Client: What chemical problem does this site pose for a binder?

Consultant: The target, a DUF1840 domain-containing protein from Thiotrichales, mixes oily side chains with acidic and basic ones across strands, loops and helices. A binder has to cover nonpolar surface while leaving charged groups either a partner or access to water.

Client: I am starting from a helical minibinder of 86 residues.

Target: MLVKFTSKSAASVSMFEKDAVRLMKLMGHSGTIPSAVRDKDVAEKLATLESALQGDLTDLVDDSAQSEDDEPPIPIDRRAYPLIELLRTAAATKENVSWDYASGAF

Starting design: DLEEEFKNAIALLKENADDEEERDVIKYQGEIMKELVKEIKKHESLAKEVREIFKELIEELKGGKKFSSAALNNAINKFLDFFSRQ

The predicted pose of the binder on its target:
Amino acid sequence: MLVKFTSKSAASVSMFEKDAVRLMKLMGHSGTIPSAVRDKDVAEKLATLESALQGDLTDLVDDSAQSEDDEPPIPIDRRAYPLIELLRTAAATKENVSWDYASGAF
Amino acid sequence: DLEEEFKNAIALLKENADDEEERDVIKYQGEIMKELVKEIKKHESLAKEVREIFKELIEELKGGKKFSSAALNNAINKFLDFFSRQ
Repeated sequence: MLVKFTSKSAASVSMFEKDAVRLMKLMGHSGTIPSAVRDKDVAEKLATLESALQGDLTDLVDDSAQSEDDEPPIPIDRRAYPLIELLRTAAATKENVSWDYASGAF
Repeated sequence: DLEEEFKNAIALLKENADDEEERDVIKYQGEIMKELVKEIKKHESLAKEVREIFKELIEELKGGKKFSSAALNNAINKFLDFFSRQ
């Protein structure tokens, strides 16, 4: 399943559900889909997420990558980067951020 | 072959990434596109438009325009929009 994050001014960002839930919990949210962060709270949630990603990521790096491929797992902070950019834009413009499952057969 | 076209486009984007961080973002978004491409093959009209989006990405790289995680994200969004209207 894909989760799509939306704000008023930034391009929407989609992520695999497993990664989206993990990042929502790292920012201090429940991990519920669909849900939202209010404009007034976006900067705080972003700061929480950035702080968590700067901490010890050993457990977070190994779990959600596709280990069946020949390539090494993609670190969670790298997977998070497009979402972080969306959150930065929404914090700067003071916009709500919402998310829901992306439509489709995924 | 649509899957081969996307695979080649993603490989090109990864080769031209500025650093390892950007390469990893492209790799992740490429995994999302792989799942979407599997659905596209079932719908000829969607495949045509997504193919055009990837051609635009490749042309941007050839023209010296850097980076493409934003362009790849736009491609993902355009595909999801078209698929949701089926």

How should I read the results?

Consultant: Every structure and every effect on binding here is computed rather than measured, reflecting how a structure prediction model judges the interface. Each mutant is made from, and compared with, the working design, meaning the best so far. Substitutions are always in the binder.

Client: What do D24E and Y28W do?

Consultant: They are predicted to weaken binding, so the starting design stays. E24 keeps the salt bridge to target R78. W28 still lies against target F16 and R79, but lacks tyrosine's hydrogen bonds to target D19 and the F16 backbone, and binder E31 loses hold of that phenylalanine. The missing hydroxyl may matter, though the two substitutions are not separated.

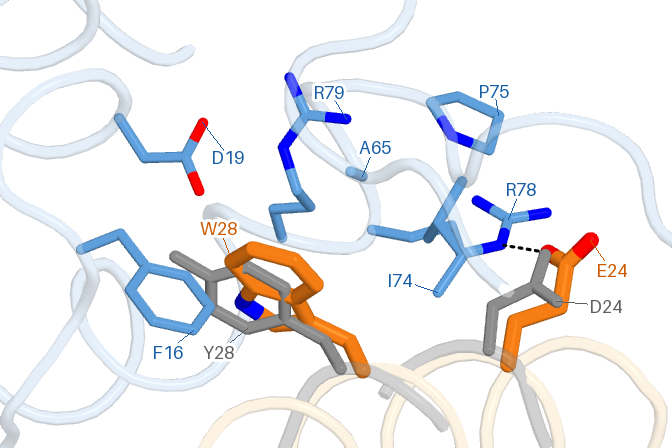
Y28W and D24E near target F16, D19, R78 and R79, with old side chains gray, new ones orange and target residues blue. These views use one predicted model apiece and draw its polar contacts as dashes; the text counts only contacts that most of the models share.

Client: And I32V with S84A?

Consultant: Computed binding holds level, and neither is kept. The smaller valine reaches target L2 and F16 just as isoleucine does, while alanine gives up only a faint touch on target S103.

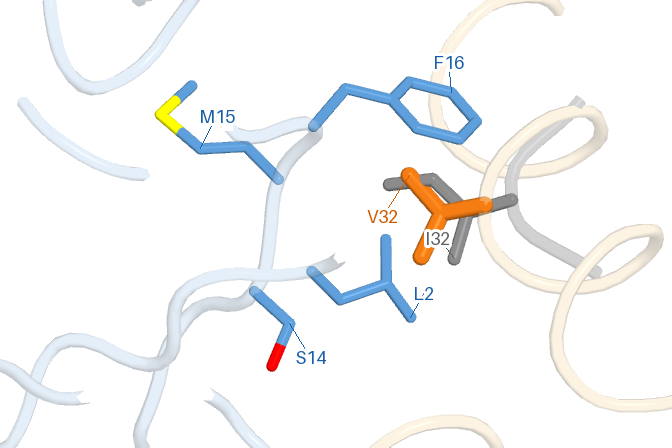
I32V beside target L2 and F16.

Client: How about E21W and E31L?

Consultant: These are predicted to be harmless, but bring no gain and are dropped. Tryptophan extends the contact from target R78 to D77 and Y81, and leucine replaces glutamate against target F16. Nearby packing shifts, and binder D81 loses its salt bridge to target K4. Covering more surface need not help.

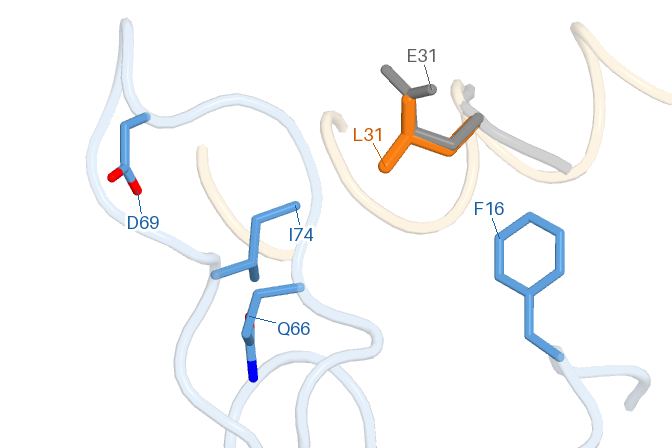
E31L near target F16, Q66 and I74.

Client: What happens with E35D and F79M?

Consultant: Predicted binding is about the same, so the working design stands. The shorter aspartate only grazes target F16, where glutamate rests against it. Neither residue at binder position 79 steadily meets the target.

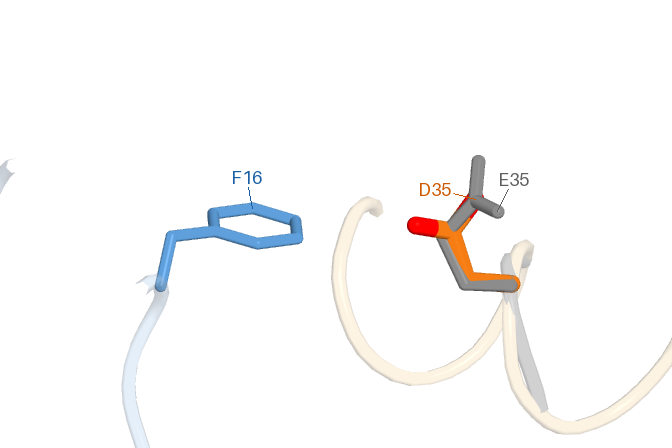
E35D beside target F16.

Client: Suppose E35D comes with Y28N instead?

Consultant: That mutant is predicted to bind far more weakly and is discarded. Its placement on the target is too uncertain to describe new contacts. Since E35D is tolerated alongside F79M, suspicion falls on Y28N: asparagine is probably too short to reproduce tyrosine's packing among target M15, F16, D19 and R79, or its hydrogen bonds.

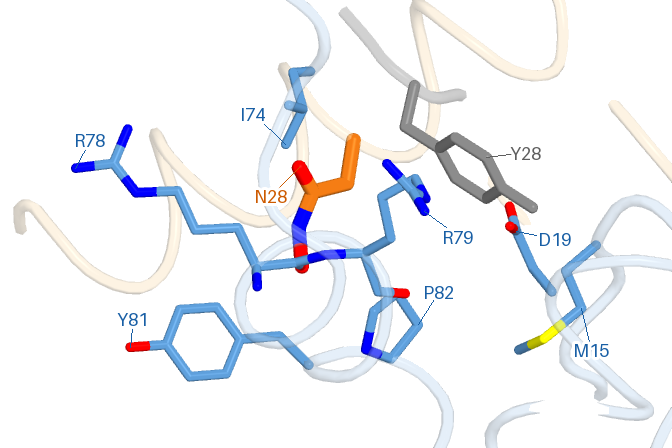
Y28N with target M15, D19 and R79.

Client: What about N73D and L80M?

Consultant: Computed binding goes down, and both are set aside. Methionine covers target A102 and F106 as leucine does. Binder N73 hydrogen-bonds to the backbone of target S12, whereas D73 merely skims that region, perhaps because aspartate lacks the amide's donor group. The bridge from binder D81 to target K4 also goes, and the cause is not isolated.

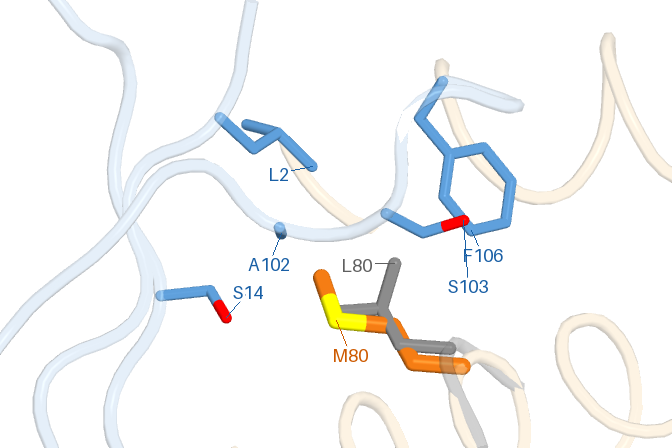
L80M near target A102 and F106.

Client: How do E39G and S84H fare?

Consultant: They are predicted to leave binding much as it is, and are not adopted. Glycine gives up most of glutamate's contact with target F106, and histidine finds no steady partner where serine brushes target S103. Neither original contact seems essential here.

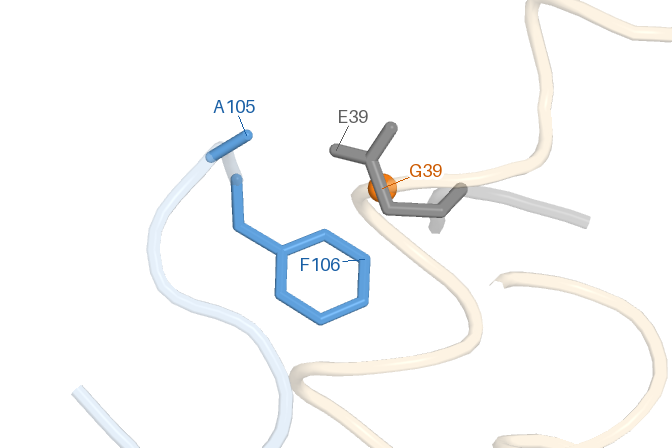
E39G beside target A105 and F106.

Client: And E20H with F83Y?

Consultant: Computed binding hardly moves, so nothing carries forward. Either residue at binder position 20 only brushes target R78. Tyrosine at 83 retains phenylalanine's contact with target A105 but loses F106, at no apparent cost.

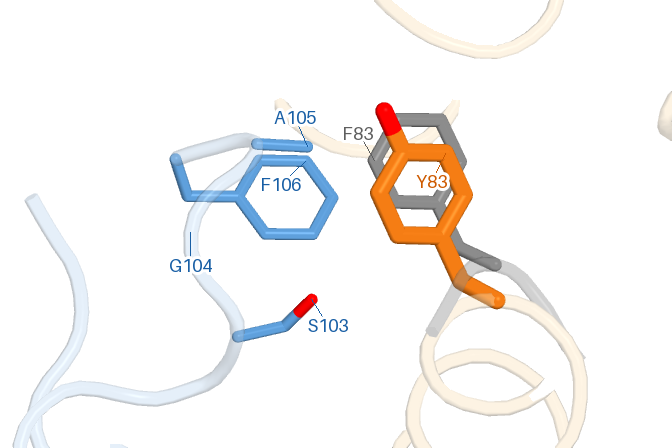
F83Y near target A105 and F106.

Client: What comes of L36I and E39W?

Consultant: The pair is predicted to be neutral and is left behind. Binder position 36 leaves target F106 and scarcely reaches L2, while tryptophan at 39 spreads from target F106 onto L2 and A105. The large ring may make up for what the leucine supplied.

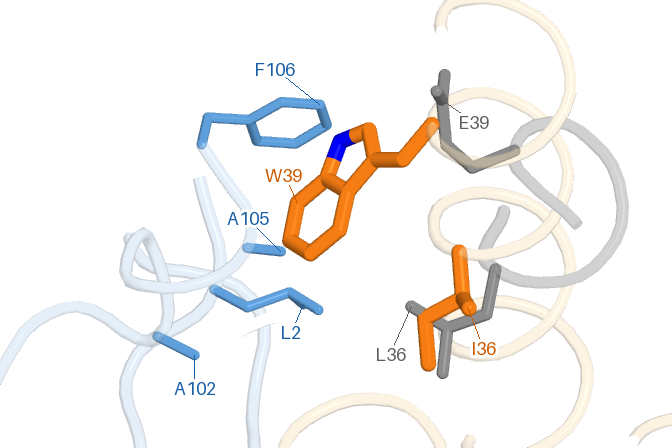
E39W and L36I around target L2, A105 and F106.

Client: What do E31Q and F83L do?

Consultant: They are predicted to improve binding, and this mutant becomes the working design. Glutamine lies on target F16 as glutamate does. Binder position 83 moves from target A105 and F106 to G104, and binder D81 loses its bridge to target K4. Removing a negative charge near the target's acidic loop could help, but the contacts give no clear explanation or way to divide the credit.

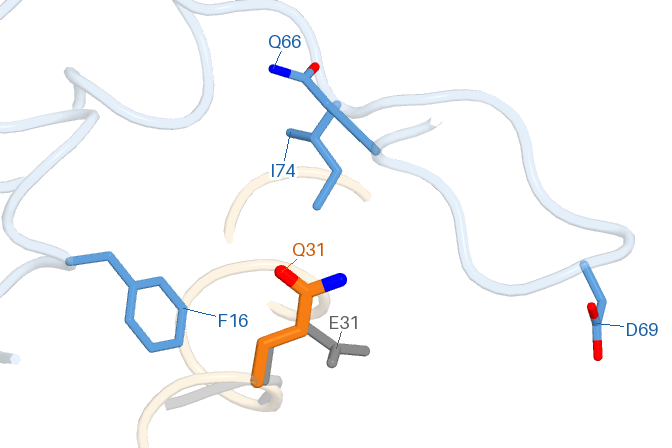
E31Q near target F16, Q66 and D69.

Client: How about E21L and K27R?

Consultant: Computed binding goes up, and both are kept. Leucine adds target Y81 to the existing packing on R78. Arginine preserves lysine's contacts with the target: the E71 salt bridge, the hydrogen bond to the P72 backbone and the packing on I74. Hydrogen bonds also appear from the binder's E20 backbone to target R78, and from binder Q31 to the target's A65 backbone. Better nonpolar coverage and arginine's broader charged group could each contribute.

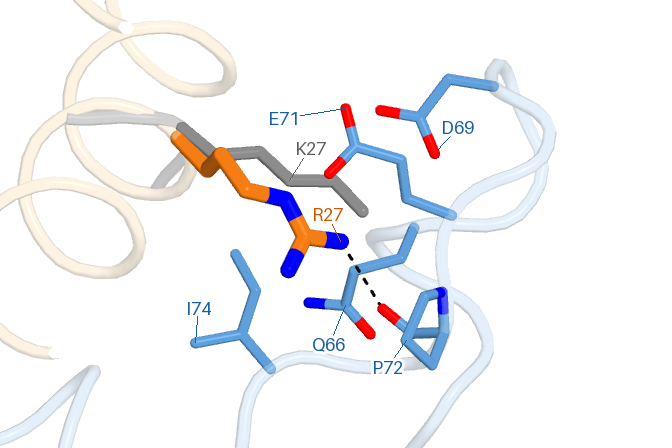
K27R beside target E71, P72 and I74.

Client: And I32V together with L80E?

Consultant: This mutant is predicted to bind more tightly and takes over as the working design. Valine keeps target L2 and F16. Glutamate trades leucine's packing on target A102 for a salt bridge to target K4 and a hydrogen bond to S14, although binder Q31 lets go of target A65 and binder L83 of target G104. Given the earlier neutral result with I32V, the new polar pairing is the likelier explanation, though L80E never appears alone.

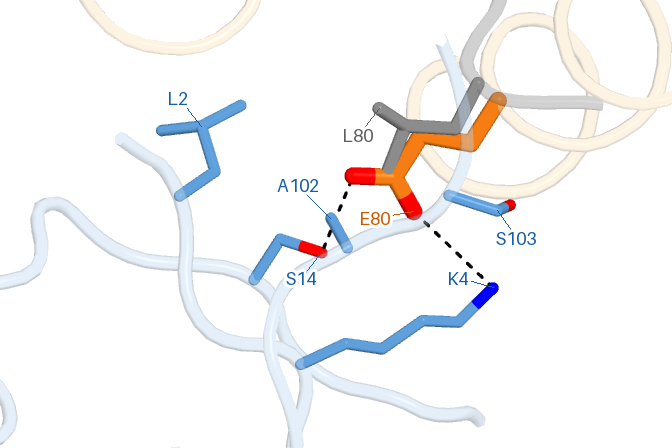
L80E near target K4, S14 and A102.

Client: What happens with R27V and E35S?

Consultant: They are predicted to impair binding and are dropped. Valine still touches target E71 and I74, but cannot form arginine's salt bridge or its hydrogen bond to the target's P72 backbone. Serine gives up most of glutamate's contact with target F16. Either loss could contribute.

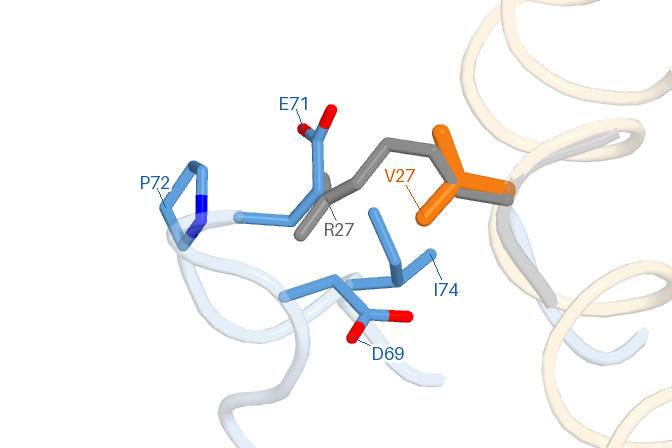
R27V beside target E71, P72 and I74.

Client: What about E56D and S84A?

Consultant: Computed binding goes down, leaving the working design in place. Local contacts do not explain it: binder position 56 has no steady partner either way, and 84 grazes target S103 before and after. Elsewhere the interface shifts, with binder N73 losing its hydrogen bond to target S12.

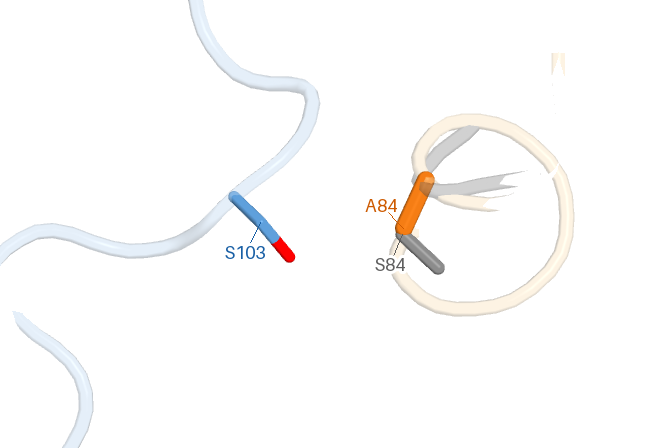
S84A beside target S103.

Client: How do K14L and A47I fare?

Consultant: The pair is predicted to be harmful, so neither stays. Leucine removes lysine's salt bridge to target E71, and binder R23 and R27 lose their bridges to it too. Binder position 47 makes no lasting target contact in either form. The basic side chains may hold that acidic loop cooperatively.

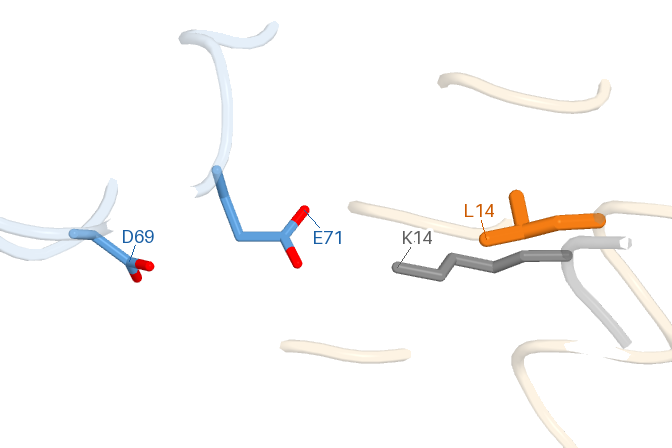
K14L near target D69 and E71.

Client: And E35N with L36E?

Consultant: These are predicted to weaken binding greatly and are rejected. Asparagine retains little of glutamate's contact with target F16. Binder L36 rests on target L2 and F106, whereas E36 scarcely reaches L2, and binder E39 also loses target F106. A charge probably suits this oily patch poorly, although E35N may share the blame.

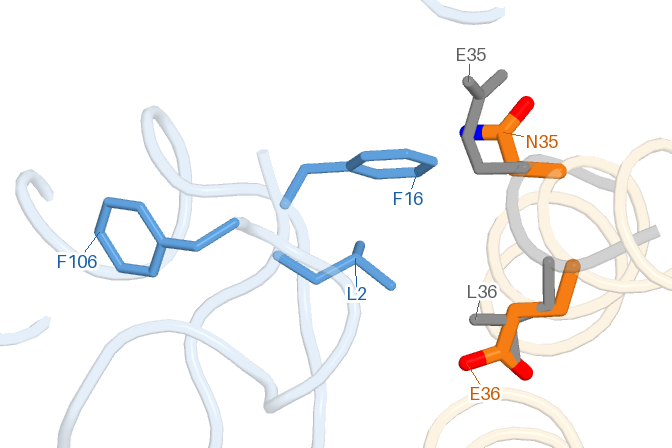
L36E and E35N around target L2, F16 and F106.

Client: What do L21F and E39L do?

Consultant: The mutant is predicted to bind more weakly and is not kept. Phenylalanine meets target R78 and Y81 as leucine does, while L39 loses glutamate's contacts with target A105 and F106. Binder E20, R23 and N73 also lose polar links. Earlier mutants tolerate tryptophan at 21 and glycine at 39, so this wider rearrangement may matter more than side-chain size.

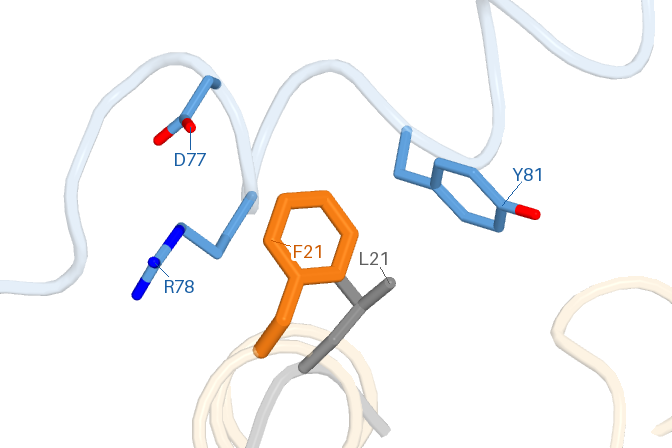
L21F near target D77, R78 and Y81.

Client: How about L21G and E80L?

Consultant: Computed binding falls, and the working design stands. Glycine loses target Y81 and most contact with R78. Leucine at 80 regains target A102 but forfeits the polar bonds to target K4 and S14. Both remove contacts that came with earlier gains, so either could be responsible.

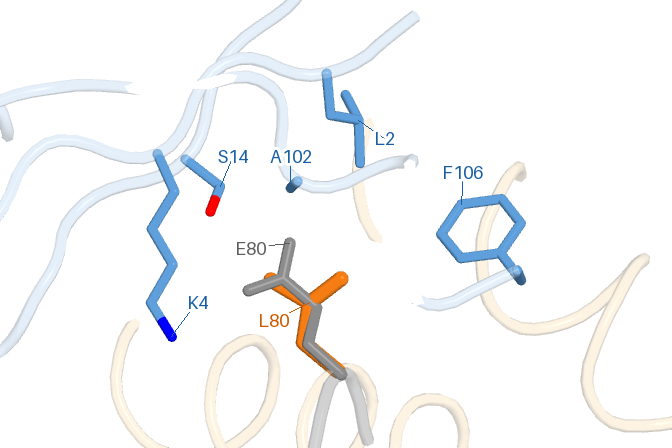
E80L near target K4, S14 and A102.

Client: Which design comes out best overall?

Consultant: The one carrying E21L, K27R, E31Q, I32V, L80E and F83L. It is predicted to bind far more tightly than the starting design, with a confidently modelled interface.

Final design: DLEEEFKNAIALLKENADDELERDVIRYQGQVMKELVKEIKKHESLAKEVREIFKELIEELKGGKKFSSAALNNAINKFEDFLSRQ

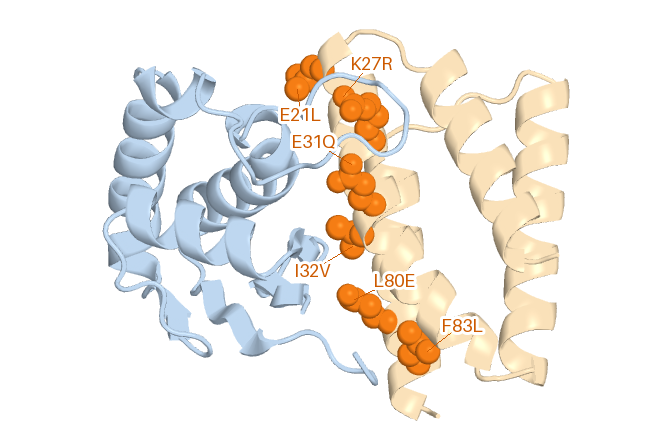
The final complex, with the target pale blue, the binder pale orange and side chains that differ from the start as orange spheres.

Client: So what does this target want from a binder?

Consultant: The predictions favor an interface carried by the binder's second helix, supported by its fourth. At the center they favor tyrosine at 28, whose ring packs while its hydroxyl can bond to target D19 and the F16 backbone. Around it they favor nonpolar side chains: binder L21 and V25 against target Y81, and binder V32 and L36 on the patch formed by target L2, F16 and F106. Neutral glutamine fits at 31.

They also favor matched polar partners: binder K14, R23 and R27 around target E71, an acid at 24 for target R78, and glutamate at 80 for target K4 and S14. The amides of binder N73 and N77 engage the target's S12 backbone.

Because the substitutions come in pairs, these individual preferences remain inferences. Within that limit, the predictions argue against replacing binder Y28, putting an acid at 36 or 73, stripping the positive charges facing target E71, or adding bulk merely to cover more surface.